How can one binder suit a surface that mixes charged and hydrophobic side chains? Burying hydrocarbon is generally favorable, while burying a charge without a partner is costly. This site, on the helices and strands of an ArsR family transcriptional regulator from Nitrososphaeria, presents both.

Target: MLIINNNELKQNILTALADKEMLKILNLSMYNSKSVNDLIRESDISYTTVYRKIKWLLDKELLVIDKINLSPEGKKFTTFRSVLRSIVIRYKQNEIIVEAEKNVDLIGKIGGHFFSIHNTM

Starting antibody Fv: VH: QVQLVQSGAEVKKPGASVKVSCKASGYSIKYLEIHWVRQAPGQRLEWMGWILGFNGETKYSQKFQGRVTITRDTSASTAYMELSSLRSEDTAVYYCAGASLIPGPLNSDAYWGQGTLVTVSS VL: DIQMTQSPSTLSASVGDRVTITCRASQSINDVLAWYQQKPGKAPKLLIYDADNLESGVPSRFSGSGSGTEFTLTISSLQPDDFATYYCQQGYEEPLTFGQGTKVEIK

Structures and binding changes alike come from computer prediction, not laboratory measurement. Each mutant is compared with the parent, the best design so far, and numbering runs sequentially along each chain.

## Mutant 1

Would heavy-chain Phe54Asn hurt binding?

Result: Yes, it is predicted to hurt. Phenylalanine rests against target Ile65 and Ile68, whereas asparagine only grazes Ile65, and the binder shifts. A small polar amide is probably poor cover for this hydrophobic patch.

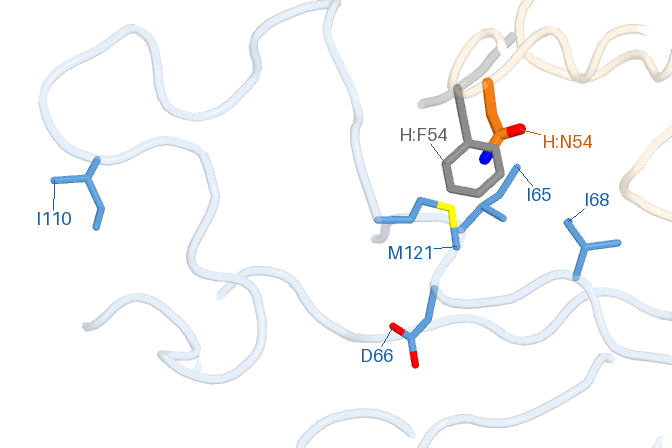
Heavy-chain Phe54Asn, with the old side chain gray, the new one orange and target residues, including Ile65 and Ile68, blue. Dashes in these pictures mark polar contacts in a single prediction; only those that persist from model to model count as bonds in the text.

## Mutant 2

Is heavy-chain Glu33Leu tolerated without loss of affinity?

Result: No, predicted affinity falls. Glutamate forms a salt bridge with target Lys76. Leucine finds no lasting contact and the binder moves, suggesting that the charge pair helps anchor it.

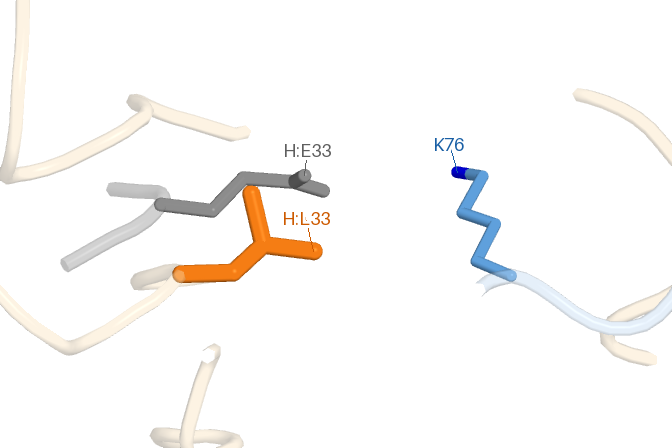
Heavy-chain Glu33Leu beside target Lys76.

## Mutant 3

Does light-chain Glu94Lys reduce the binder's hold?

Result: Yes, the modelled hold is reduced. Another salt bridge to target Lys76 gives way to two neighboring positive charges, which likely repel. The binder shifts, and light-chain Tyr92 loses touch with target Gly74.

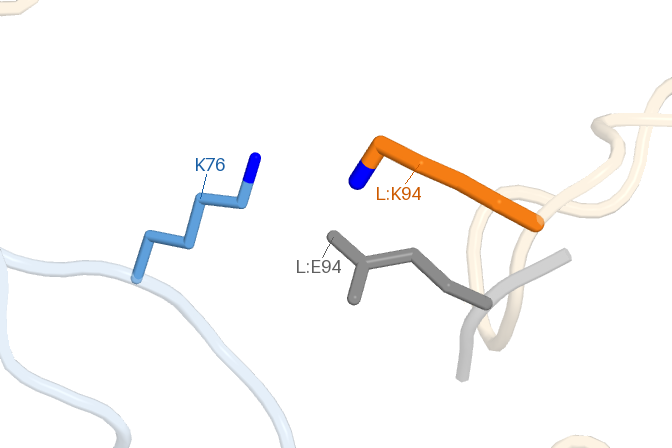
Light-chain Glu94Lys beside target Lys76.

## Mutant 4

Does heavy-chain Tyr31Arg weaken or strengthen the grip?

Result: Neither, the predicted grip is essentially unchanged. Tyrosine lies against target Leu58 and hydrogen-bonds to its backbone. In a shifted pose, arginine instead forms a salt bridge with target Asp59, apparently an even trade.

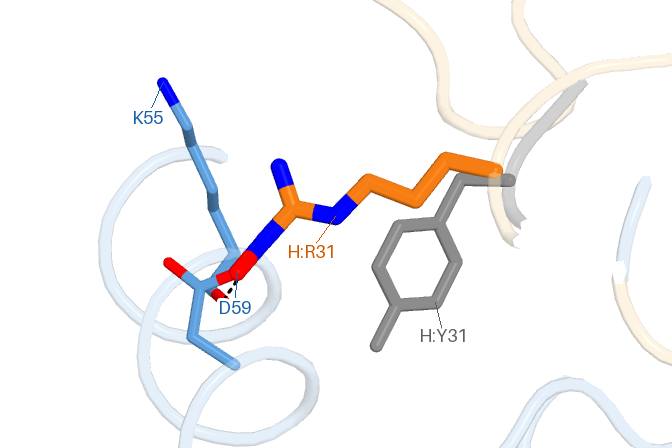
Heavy-chain Tyr31Arg near target Lys55 and Asp59, with the parent overlaid on the new pose.

## Mutant 5

Would heavy-chain Leu52Lys hurt how the binder sticks?

Result: Yes, weaker binding is expected. Leucine contacts target Ile68, but the mutant cannot be placed reliably, so its contacts are unknown. Putting a charge against hydrocarbon is a plausible cause.

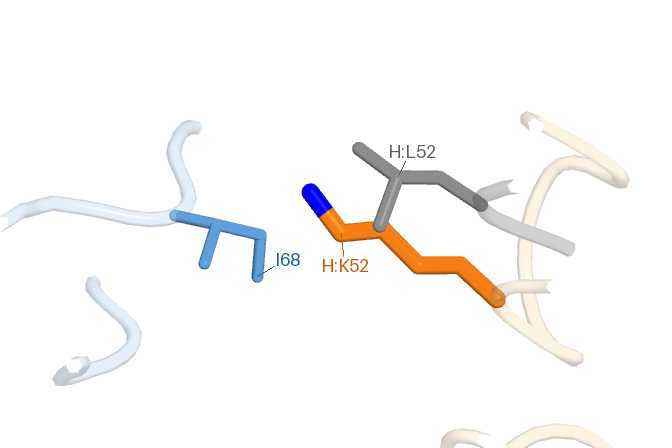
Heavy-chain Leu52Lys with target Ile68.

## Mutant 6

Can the binder tolerate light-chain Asp50Gly without losing affinity?

Result: No, computed affinity drops. Aspartate pairs with target Lys75, a salt bridge glycine cannot make. That loss may explain the outcome, though the mutant's pose is too uncertain to interpret.

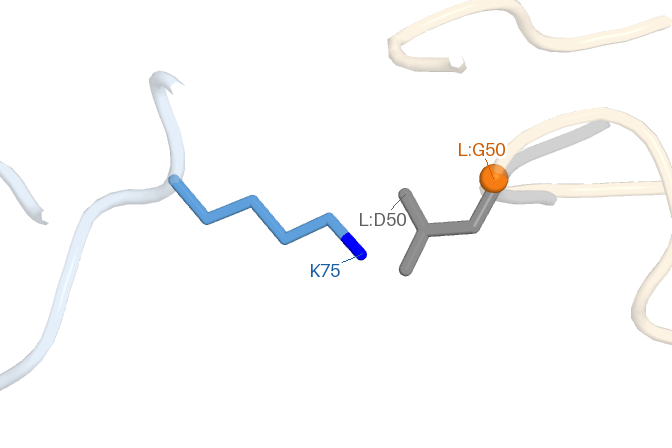
Light-chain Asp50Gly overlaid on the parent's pose, with target Lys75.

## Mutant 7

Does heavy-chain Pro105Leu loosen the hold on the target?

Result: No, the predicted hold is about the same. Proline touches target Tyr47 and Tyr51, while leucine meets Tyr51 and Lys55 as the binder moves. Heavy-chain Gly104 loses its backbone hydrogen bond to target Tyr47, but the new packing may compensate.

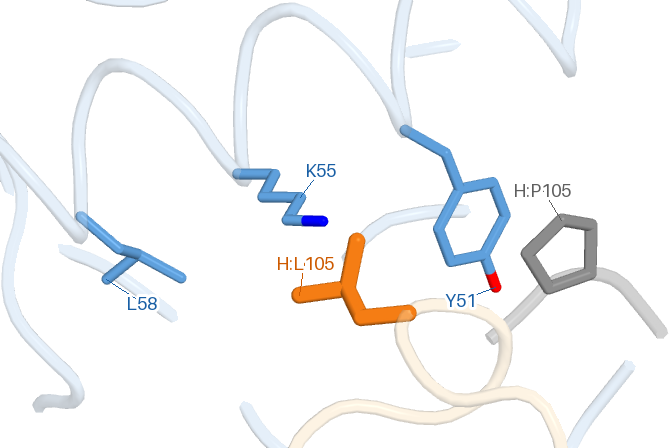
Heavy-chain Pro105Leu near target Tyr51, Lys55 and Leu58, with the parent overlaid on the new pose.

## Mutant 8

Is the grip weaker or stronger with light-chain Val32Ile?

Result: Stronger, by prediction. Valine touches target Lys75, and isoleucine, one carbon larger, reaches Gly74 too. The fuller fit seems to outweigh light-chain Tyr92 leaving that glycine as the pose adjusts. This mutant becomes the parent.

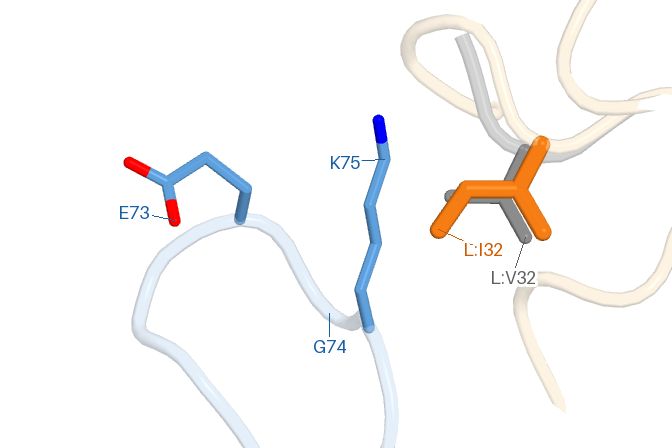
Light-chain Val32Ile beside target Glu73, Gly74 and Lys75.

## Mutant 9

Would heavy-chain Leu101Asp harm binding?

Result: Yes, it is predicted to do great harm. The backbone hydrogen bond to target Thr78 survives, but packing against Ile65 and Ile68 disappears and the binder shifts. Aspartate probably pays twice, removing hydrophobic contact and bringing a charge to a nonpolar surface.

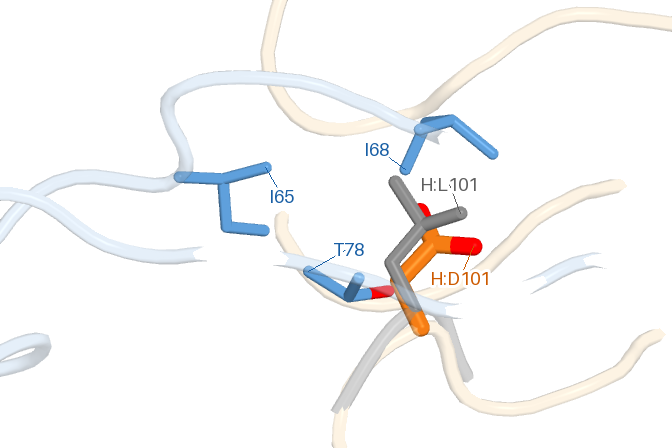
Heavy-chain Leu101Asp with target Ile65, Ile68 and Thr78.

## Mutant 10

Is heavy-chain Gly104Met tolerated with affinity intact?

Result: Yes, modelled affinity is essentially unchanged. Glycine's backbone hydrogen-bonds to target Tyr47, which methionine merely brushes in an altered pose. That bond appears dispensable.

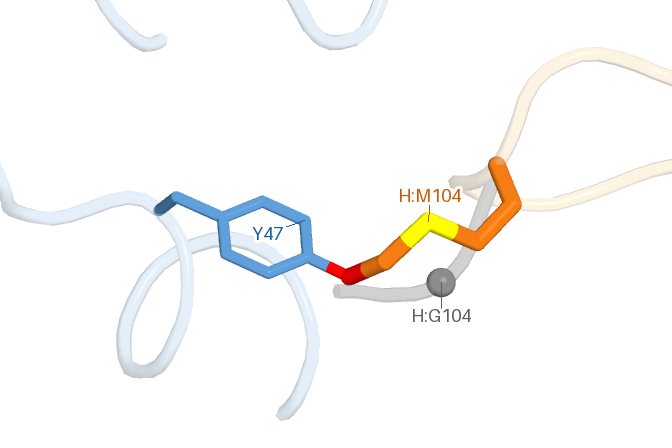
Heavy-chain Gly104Met near target Tyr47, with the parent overlaid on the new pose.

## Mutant 11

Does heavy-chain Asp109Leu reduce how well the binder holds on?

Result: No, the predicted hold becomes firmer. Neither residue steadily touches the target, so the effect looks indirect. As the pose changes, heavy-chain Tyr31 gains a hydrogen bond to the backbone of target Asp59, and heavy-chain Pro103 and Leu106 settle against target Tyr51 and Lys76, respectively. Heavy-chain Gly104 loses its bond to target Tyr47. The mutation is carried forward.

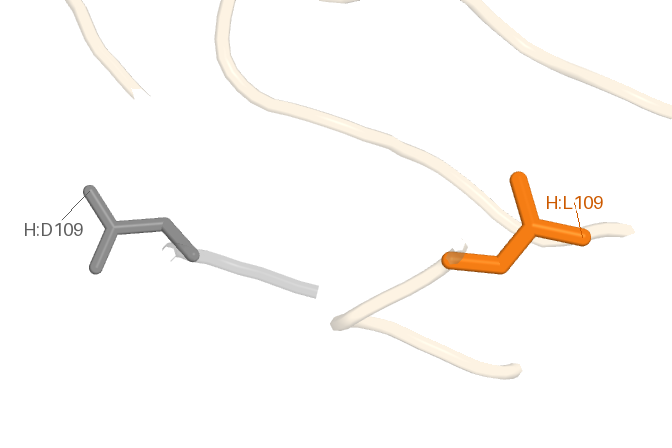
Heavy-chain Asp109Leu, with the parent overlaid on the new pose and no target residue close enough to draw.

## Mutant 12

Does heavy-chain Ser28Thr weaken or strengthen the grip?

Result: Neither, the computed grip stays about level. Neither small alcohol makes a persistent target contact. Heavy-chain Tyr31 loses its hydrogen bond to the backbone of target Asp59, at no evident cost.

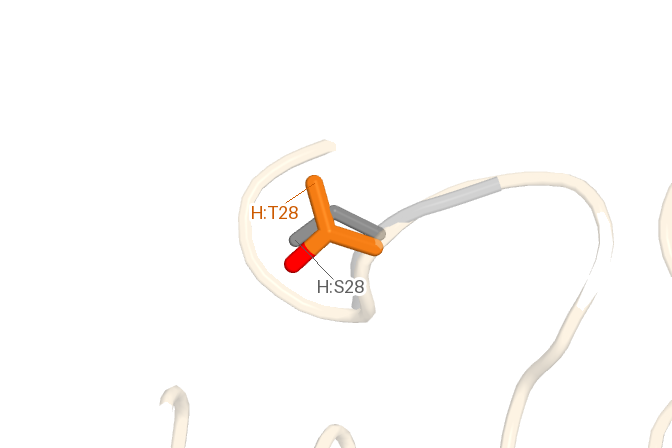
Heavy-chain Ser28Thr, with no target residue close enough to draw.

## Mutant 13

Would light-chain Tyr92Arg hurt binding?

Result: No, the prediction shows no real effect. In this parent, tyrosine again touches target Gly74. Arginine keeps that contact, leans on target Glu73 and hydrogen-bonds to its backbone, while heavy-chain Tyr31 loses its bond to the backbone of target Asp59. Added contacts need not bring a net gain.

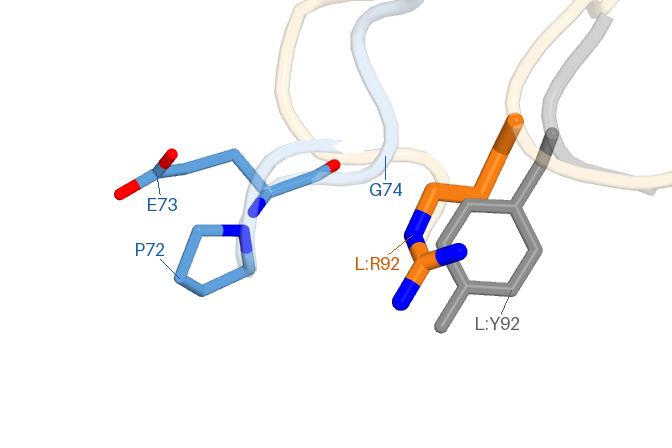
Light-chain Tyr92Arg beside target Pro72, Glu73 and Gly74.

## Mutant 14

Is heavy-chain Tyr31Met tolerated without loss of affinity?

Result: Yes, expected affinity is about the same. Methionine preserves the contact with target Leu58 but lacks tyrosine's hydrogen bonds to Asp59, suggesting that they contribute little.

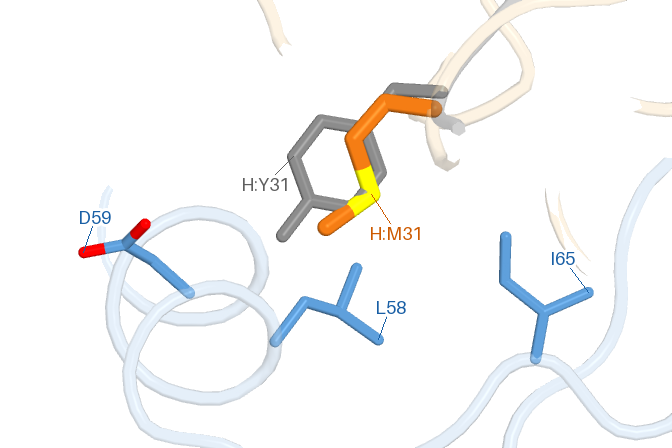
Heavy-chain Tyr31Met with target Leu58, Asp59 and Ile65.

## Mutant 15

Does heavy-chain Tyr31Asp lessen the binder's hold?

Result: No, the modelled hold is essentially unaffected. Aspartate gives up tyrosine's contacts with target Leu58 and Asp59 and finds no stable replacement. Arginine and methionine may therefore be tolerated simply because little depends on this position.

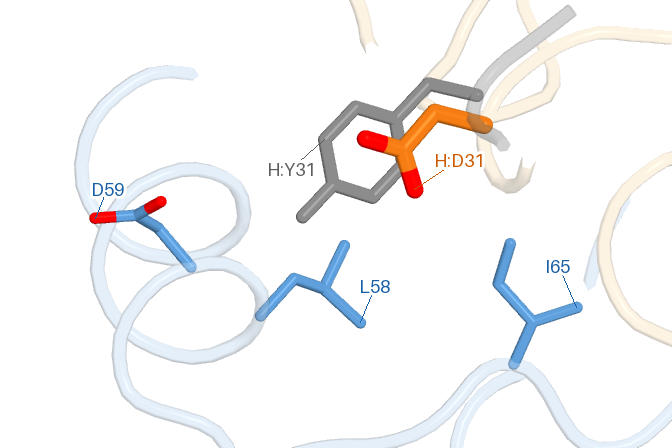
Heavy-chain Tyr31Asp with target Leu58, Asp59 and Ile65.

## Mutant 16

Does heavy-chain Pro103Thr loosen or tighten the grip?

Result: It tightens the predicted grip. Proline contacts target Val36, Tyr47 and Tyr51. Threonine keeps only Tyr51 but adds a backbone hydrogen bond to it, perhaps because removing proline's ring frees the backbone. Heavy-chain Tyr31 also gains contact with target Lys55, while heavy-chain Ile102 leaves target Phe80. The mutation is kept.

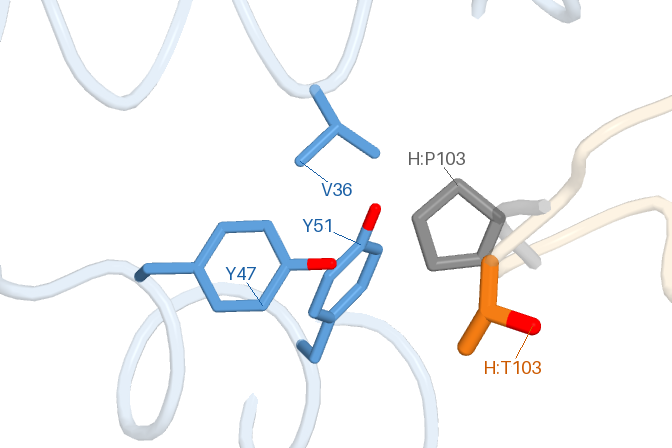
Heavy-chain Pro103Thr with target Val36, Tyr47 and Tyr51.

## What this target wants

The best design combines light-chain Val32Ile with heavy-chain Pro103Thr+Asp109Leu. It is predicted to bind far better than the starting Fv, through a confidently modelled interface.

Final sequence: VH: QVQLVQSGAEVKKPGASVKVSCKASGYSIKYLEIHWVRQAPGQRLEWMGWILGFNGETKYSQKFQGRVTITRDTSASTAYMELSSLRSEDTAVYYCAGASLITGPLNSLAYWGQGTLVTVSS VL: DIQMTQSPSTLSASVGDRVTITCRASQSINDILAWYQQKPGKAPKLLIYDADNLESGVPSRFSGSGSGTEFTLTISSLQPDDFATYYCQQGYEEPLTFGQGTKVEIK

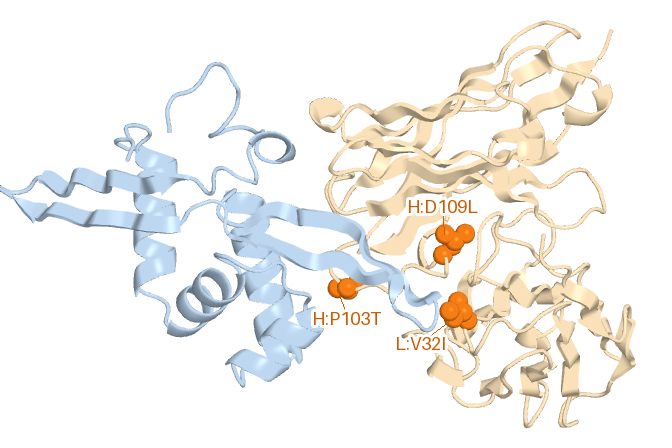
The final complex, with the target pale blue, the binder pale orange and mutated side chains as orange spheres.

The predictions favor hydrophobic cover for target Ile65 and Ile68, supplied by heavy-chain Leu52, Phe54 and especially Leu101. They also favor acidic partners for two target lysines: heavy-chain Glu33 and light-chain Glu94 for Lys76, and light-chain Asp50 for Lys75. Light-chain Asp31 also pairs with target Lys75 but is untested.

Around this core, the predictions prefer isoleucine to valine at light-chain position 32, threonine to proline at heavy-chain 103 and, apparently indirectly, leucine to aspartate at heavy-chain 109. Heavy-chain positions 28, 31, 104 and 105 and light-chain 92 accept the substitutions tried without benefit. The changes to avoid, by these predictions, are polar or charged side chains over the target's isoleucine patch and the removal or reversal of the negative charges facing its Lys75 and Lys76.